The target is a nuclear transport factor 2 family protein from Bacteroidota, and the sequence studied may be just one domain of it. The site of interest combines a helix, parts of the strands and neighboring loops.

The target sequence is: MKKTIFIGLITLFTASIGFSQTKEQNAIKQTIISFSKAADKNDTKALDTYLDDNYRVVMNRLFGSKKVVVLPKSAYLDKIRTKEWGGDTRKVTFENVIVNNTAASAKVIFKGTKATFVSLINMVKDTNGNWKLISDTPMVK

The binder is a nanobody, whose starting sequence is: EVQLVESGGGVVQPGGSLRLSCVASRIDFAGQPFAWYRQTPGNQRDWLATIMSHGYTKYADSVKGRFTVSRDNAKNTVYLQMNSLRPEDTALYYCRDFFGEYWGQGTLVTVSS

Folding the sequences together gives this model.
């Protein structure tokens, strides 16, 4: 009786944790998909809603740079608004999504018609319970 | 901070040509992409062309075939050669480093007969 109850309680606890993690993983995936679609449409108003105010793109020696370059949210949105970036039809796939309380990370493949990027994306959950993108470290495949 | 100074604007007739220059300072010029934009009154700035550090170029559909972006790393200068100019190309023209947040004053191009 005690062994059966103990085994049952452990199983119920681990199953409940598993359902919570899956729900958060799905919410994160949907946010990133929505972010990608908004960027493809150059919809900066929608895009702003998926990004934390402190969002940045961290580029490690991309595009011929010899340094790490940090692109803040305002500069990222400007490139989408002016159509320097965006205007594609990207397919989004996920290789990994890790949830740690109100923080998360994802490895995401953005396959576009012009280029494929593999991004390490960090997410934060705001005080309203909504996941926001806080950083992207992209590499060109 | 990065400083970008555009020049070469002026008045030209339809079908004419102009070459714009953008001199950059306080940047590792050879390691950076640059881009050209334009703005008409009452509108947001539109992207026109990008040149990567390794020479690859990309153009907006509205200027492809008429405009050519180039760079001279020895002079820290980006150029925009504008050919077959049309009245709708009348605008204030800006250059920008790929990663920067700042806009200069720009150079005015007026295409009118």
């Amino acid at each position: 009786m005690k062994k059966t109850i103990f085994i049952g309680l452990i199983t119920l606890f681990t199953a409940s944790i598993g359902f919570s993690q899956t729900k958060e993983q799905n919410a994160i995936k949907q946010t990133i998909i929505s972010f990608s679609k908004a960027a493809d449409k150059n919809d900066t108003k929608a895009l702003d809603t998926y990004l934390d105010d402190n969002y940045r793109v961290v580029m490690n020696r991309l595009f011929g740079s010899k340094k790490v370059v940090v692109l803040p949210k305002s500069a990222y949105l400007d490139k989408i608004r002016t159509k320097e970036w965006g205007g594609d039809t990207r397919k989004v796939t996920f290789e990994n999504v890790i949830v740690n309380n109100t923080a998360a990370s994802a490895k995401v493949i953005f396959k576009g018609t012009k280029a494929t990027f593999v991004s390490l994306i960090n997410m934060v959950k705001d005080t309203n319970g909504n996941w926001k993108l806080i950083s992207d470290t992209p590499m060109v495949k | 901070e990065v400083q970008l100074v555009e020049s070469g604007g002026g008045v030209v007739q339809p079908g004419g040509s102009l070459r714009l220059s953008c001199v950059a300072s306080r940047i590792d010029f050879a390691g950076q992409p640059f881009a050209w934009y334009r703005q008409t009154p009452g509108n947001q700035r539109d992207w026109l062309a990008t040149i990567m550090s390794h020479g690859y170029t990309k153009y907006a559909d509205s200027v492809k075939g008429r405009f050519t972006v180039s760079r001279d790393n020895a002079k820290n200068t980006v150029y925009l050669q504008m050919n077959s100019l049309r009245p709708e190309d009348t605008a204030l023209y800006y250059c920008r480093d790929f990663f920067g947040e700042y806009w200069g004053q720009g150079t005015l191009v007026t295409v009118s007969s």

Numbering is sequential along each chain and follows no antibody scheme. All structures are modeled, and all effects on binding are estimates that no experiment has tested. The starting design, which cannot be placed reliably on the target, serves as the initial lead.

The first candidate carries S53L in CDR2, and the predicted outcome for binding is an improvement. The binder now takes up a defined position, with Leu53 resting against target Gly64. Since glycine leaves the backbone exposed, a larger side chain may find a useful surface there. S53L is retained.

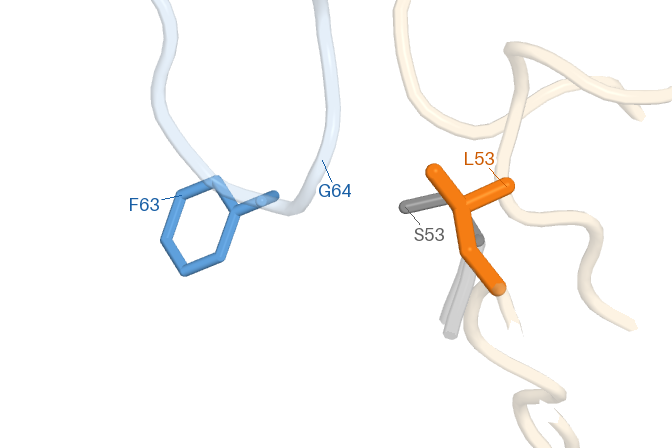
S53L near target Phe63 and Gly64, with the old side chain gray, the new one orange and target residues blue. Here and below, any dashes link polar atoms that lie close in one sampled model; the text follows the consensus of the predictions, so the two can differ.

Modeled binding after L53N+F98Y+F99W deteriorates. In the current lead, CDR3 Phe98 lies against target Phe63 and Trp85, while Phe99 covers target Met59, Ser65 and Val69. The candidate has no reliable placement. Added polarity or bulk could be responsible, but the mutations cannot be separated, and none is kept.

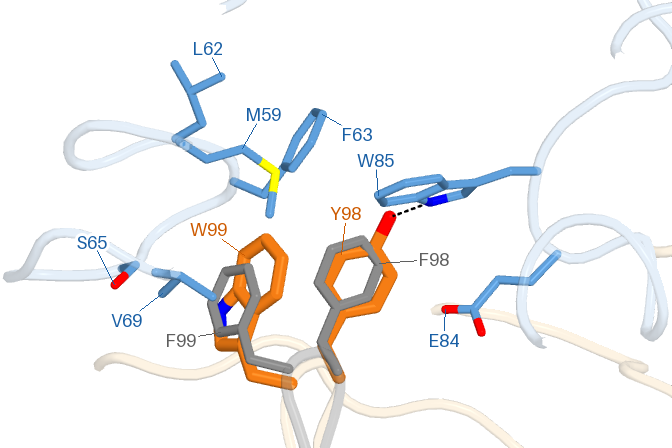
F99W and F98Y with target Met59, Leu62, Phe63, Ser65, Val69, Glu84 and Trp85.

Set against the current lead, M52F+R96Y+F99I is predicted to be far inferior and is discarded. It alters binder Met52, which touches target Phe63, removes the ring at 99, and replaces Arg96, which forms a salt bridge with target Asp78. Tyrosine cannot supply that charge, which may help explain why the binding mode becomes uncertain.

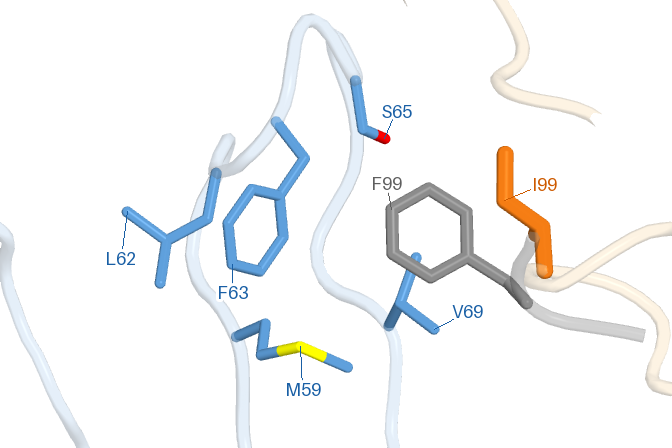
F99I, overlaid on the earlier pose, with target Met59, Leu62, Phe63, Ser65 and Val69.

With P33V+T50I+F98L, the computed outcome is a steep decline, and the lead stands. Binder Pro33 in CDR1 and Thr50 in CDR2 only graze target Phe63 and Glu84, respectively. Phe98 is more deeply engaged, adding a backbone hydrogen bond to target Lys79 to its aromatic contacts. Its replacement is thus the likeliest reason that no dependable complex emerges.

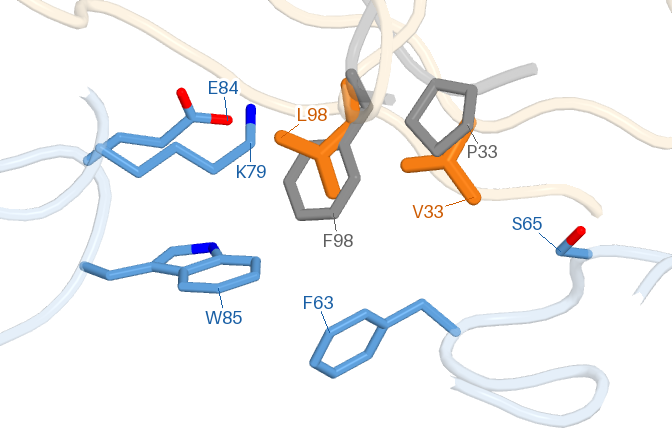
F98L and P33V with target Phe63, Ser65, Lys79, Glu84 and Trp85.

Predicted binding after F98L alone deteriorates sharply, and the mutation is rejected. This substitution is enough to leave the binder without a defined position. Leucine is hydrophobic too, so the loss suggests that target Phe63 and Trp85 need the broad, flat face of a ring.

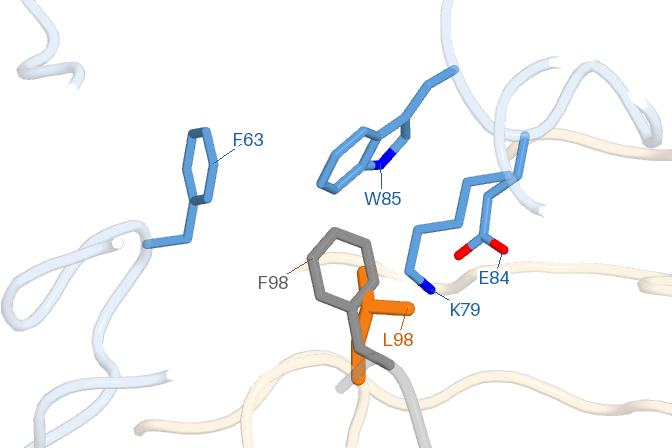
F98L with target Phe63, Lys79, Glu84 and Trp85.

The F99Q candidate is computed to be superior and becomes the lead. Gln99 gives up the phenylalanine's contacts with target Met59 and Ser65, keeps Val69, reaches Leu71 and hydrogen-bonds to the backbone of Val70. Binder Phe98 also gains target Val69, and Leu53 gains target Lys66. A slimmer side chain may let the loop settle closer to the strand.

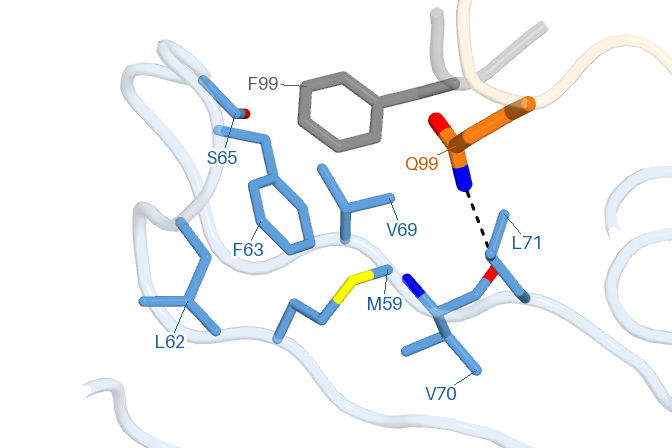
F99Q with target Met59, Leu62, Phe63, Ser65, Val69, Val70 and Leu71.

For P33T+L53E+E101V, the predicted outcome is an improvement, and all three are carried forward. Binder Glu53 hydrogen-bonds to target Ser65 and the Lys66 backbone, which leucine's side chain cannot do. In CDR3, Val101 sits against target Ala75, where glutamate only brushed Pro72. Thr33 makes no lasting contact. Binder Gly31 and His54 gain hydrogen bonds to target Lys67 and Phe63, although framework Trp47 leaves target Lys83.

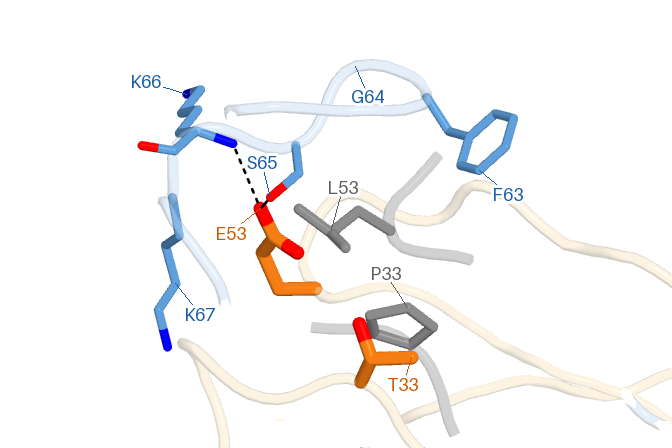
L53E and P33T with target Phe63, Gly64, Ser65, Lys66 and Lys67.

Modeled binding after the reversion V101E deteriorates greatly, so valine stays. Glu101 loses target Ala75 and only skims Pro72 and Ser74. The binder shifts, and its Gly31 loses the bond to target Lys67. A compact nonpolar group apparently suits this part of the helix better than a carboxylate, perhaps also because target Asp78 is nearby.

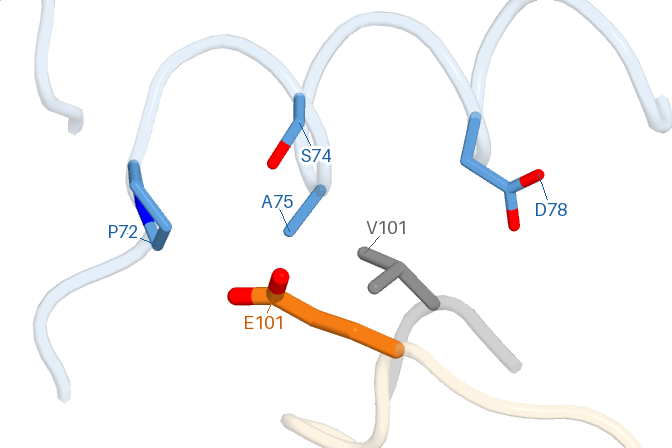
V101E with target Pro72, Ser74, Ala75 and Asp78.

Compared with the current lead, G31S+E53D+F98W is predicted to be superior and replaces it. Binder Trp98 lets go of target Val69 and Leu71 but keeps Met59, Lys79 and Trp85, and it hydrogen-bonds to Glu84, as an indole can and a phenyl ring cannot. Binder Thr50 takes over from Tyr37 in bonding to the same glutamate. Ser31 preserves the backbone bond to target Lys67, while the shorter Asp53 loses its hydrogen bonds. Tryptophan is a plausible, though not isolated, source of the gain.

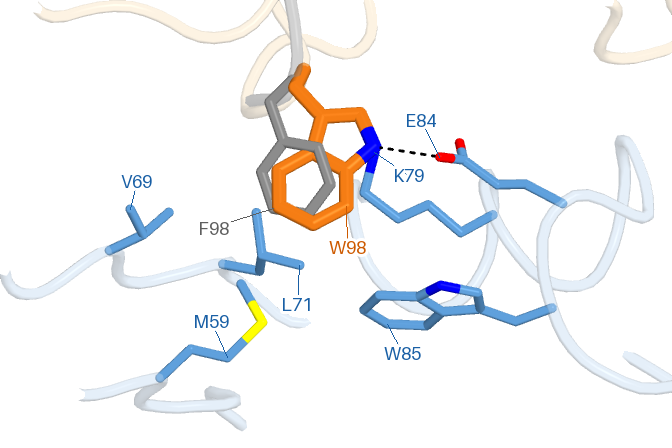
F98W with target Met59, Val69, Leu71, Lys79, Glu84 and Trp85.

Introducing Y56S+W98F+Q99L produces a predicted decline, and the set is dropped. In CDR2, Ser56 no longer reaches target Phe63 as tyrosine did. Phe98 cannot bond to target Glu84, and Leu99 keeps only target Val69. Binder Ser31, Thr50 and His54 also lose hydrogen bonds, so the damage is too widespread to assign to one mutation.

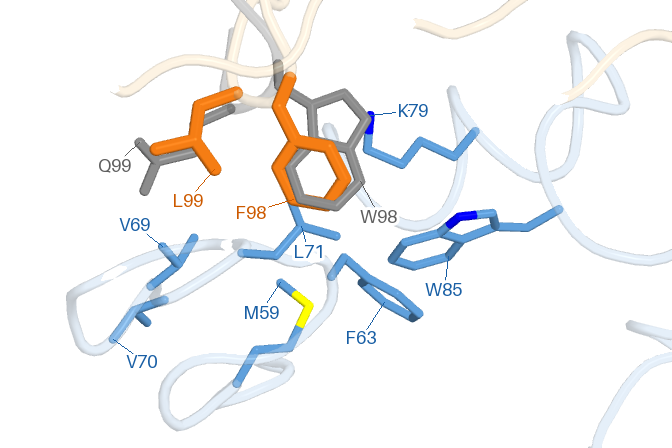
W98F and Q99L with target Met59, Phe63, Val69, Val70, Leu71, Lys79 and Trp85.

Computed binding after S31K+T33P+V101E deteriorates, leaving the lead unchanged. The binder docks differently: Glu101 abandons target Ser74 and Ala75 for Val69 and a salt bridge with Lys67. Binder Pro33 meets target Phe63, and Lys31 loses its backbone bond to target Lys67. The new charge pair evidently does not compensate for the arrangement it replaces.

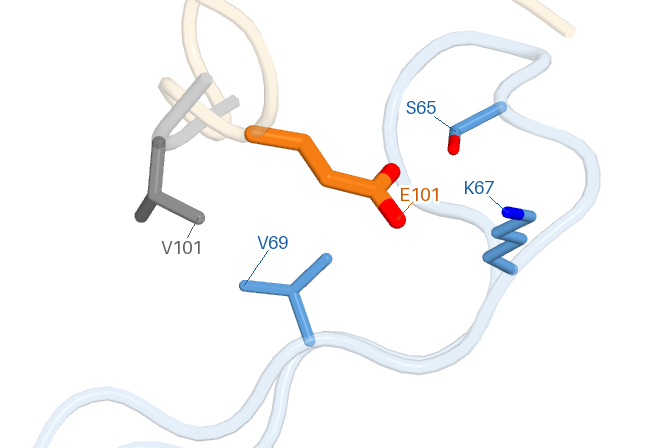
V101E with target Ser65, Lys67 and Val69, the old binder overlaid on the new pose.

The S31K+W98F+V101E candidate is predicted to be far inferior and is set aside. No trustworthy placement remains to interpret. It removes both the indole that bonds to target Glu84 and the valine on the helix, and the latter change was already very costly alone.

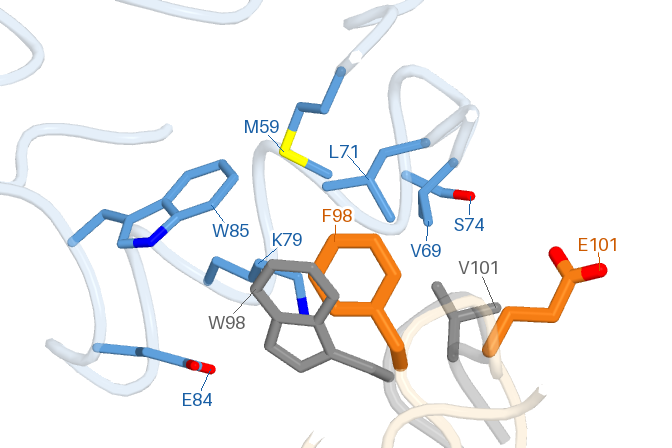
W98F and V101E, overlaid on the earlier pose, with target Met59, Val69, Leu71, Ser74, Lys79, Glu84 and Trp85.

With H54Q+R96K+G100M, the modeled outcome is a decline, and none is adopted. Binder Gln54 still touches target Gly64 but lacks histidine's bonds to the backbone of Phe63 and Gly64. Lys96 keeps the positive charge yet not the salt bridge with target Asp78, suggesting that arginine's reach and geometry matter. Met100 offers only a glancing contact with target Ala75, while binder Trp98 loses its backbone bond to target Lys79.

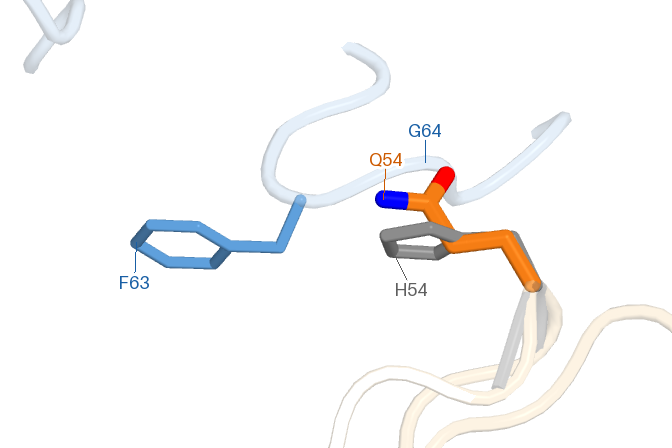
H54Q with target Phe63 and Gly64, the old binder overlaid on the new pose.

Predicted binding after T50E+D53E+H54T deteriorates markedly, and the lead is kept. Binder Glu53 regains its bonds to target Ser65 and Lys66, and Thr54 bonds to the target Gly64 backbone. Glu50, however, replaces a hydrogen bond to target Glu84 with a neighboring negative charge. Repulsion is the most plausible cause, although T50E is not tested alone.

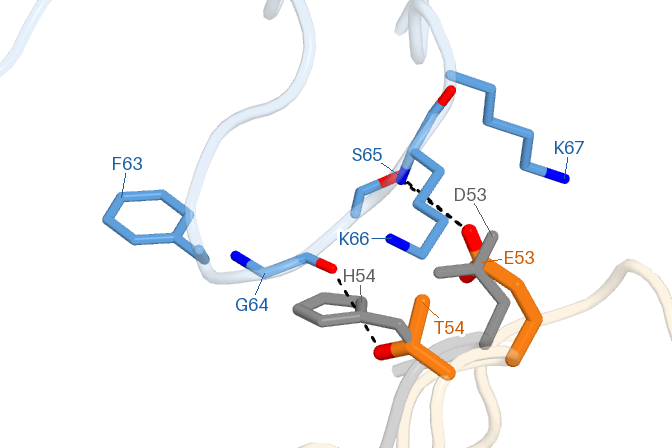
H54T and D53E with target Phe63, Gly64, Ser65, Lys66 and Lys67.

Measured against the current lead in the models, S31K is inferior and is not retained. The backbone bond to target Lys67 survives, while binder His54 loses its bond to target Phe63 and touches Lys66 instead. The contacts explain this only partly, though a lysine may be unwelcome beside a loop that is already positively charged.

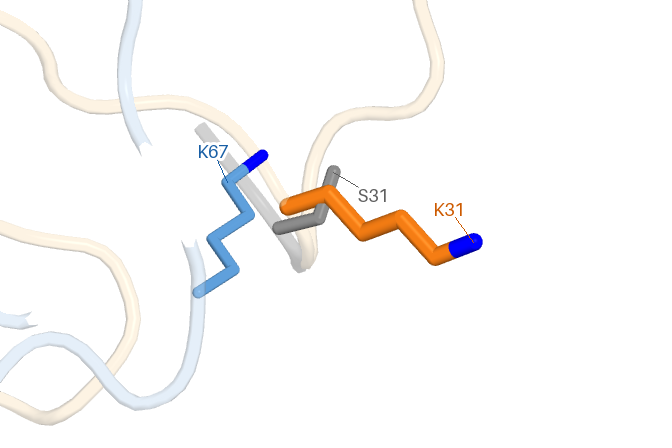
S31K with target Lys67.

For D53P+W98F+V101E, the expected outcome is a large decline, so the lead stands. The binder's position again becomes uncertain. Asp53 had only light contact with target Ser65 and Lys67, but proline could distort CDR2. The other two mutations already appeared together in a poor candidate, so the proline's share is unknown.

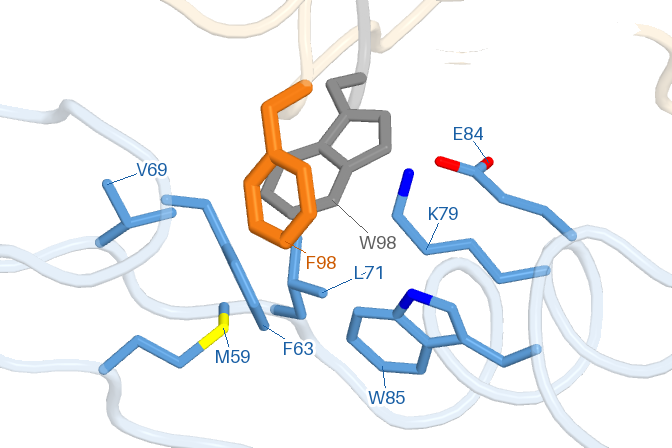
W98F with target Met59, Phe63, Val69, Leu71, Lys79, Glu84 and Trp85.

Predicted binding after M52F+H54T+Q99L improves, and all three are adopted. Binder Phe52 offers an aromatic partner to target Phe63, which binder Lys58 now also touches. Thr54 keeps the bond to the Phe63 backbone, and Asp53 gains one to target Ser65. Leu99 retains target Val69 but gives up Leu71 and the Val70 bond, so the benefit may come from CDR2. Each mutation appeared earlier in a losing combination, which shows how little a group's result says about its members.

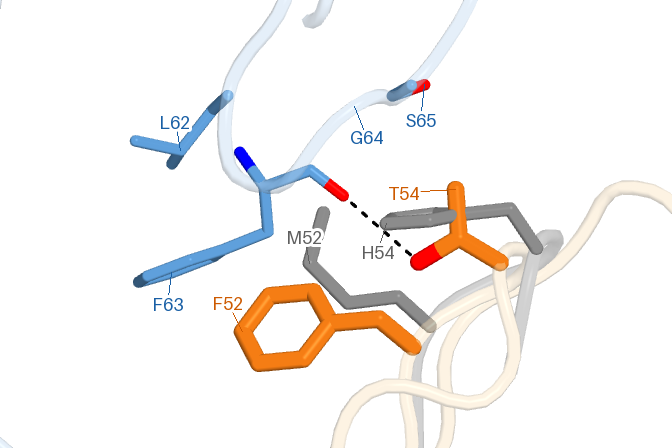
H54T and M52F with target Leu62, Phe63, Gly64 and Ser65.

This candidate is the best overall, with a confidently modeled interface and far better predicted binding than the start. It carries G31S+P33T+M52F+S53D+H54T+F98W+F99L+E101V.

Its sequence is: EVQLVESGGGVVQPGGSLRLSCVASRIDFASQTFAWYRQTPGNQRDWLATIFDTGYTKYADSVKGRFTVSRDNAKNTVYLQMNSLRPEDTALYYCRDWLGVYWGQGTLVTVSS

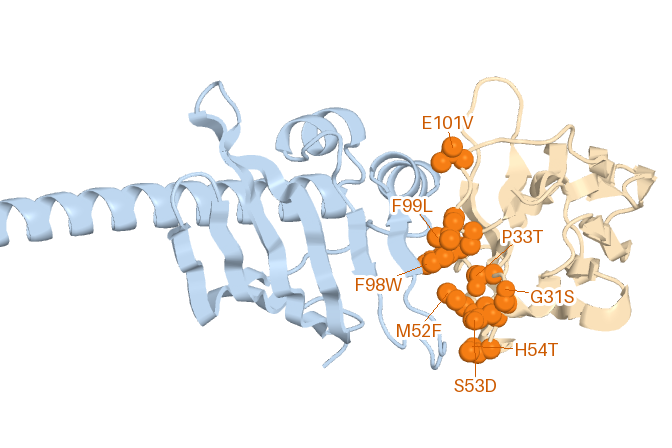
The final complex, with the target pale blue, the binder pale orange and side chains that differ from the start as orange spheres.

The predictions favor a binder anchored by CDR3. Position 98 calls for an aromatic ring, with tryptophan contacting target Met59, Leu62, Lys79 and Trp85 and bonding to Glu84. Arginine at 96 pairs with target Asp78 despite the nearby Lys79, and a small hydrophobic residue at 101 fits target Ser74 and Ala75. Position 99, against target Val69, accommodates glutamine or leucine.

In CDR2, the favored arrangement surrounds target Phe63 with Phe52, Tyr56 and Lys58, while polar residues at 53 and 54 bond to the same target loop and Thr50 bonds to target Glu84. A small residue at 31 suits the backbone bond to target Lys67. The framework contributes too: Tyr37, Gln44 and Trp47 meet the target from Arg81 to Glu84, and Asp61 pairs with target Lys114.

The predictions argue most directly against leucine at 98, glutamate at 101 and lysine at 31, each unfavorable alone. Less certainly, since the evidence comes from combined mutations, they discourage an acid at 50 and the loss of Arg96 or Tyr56.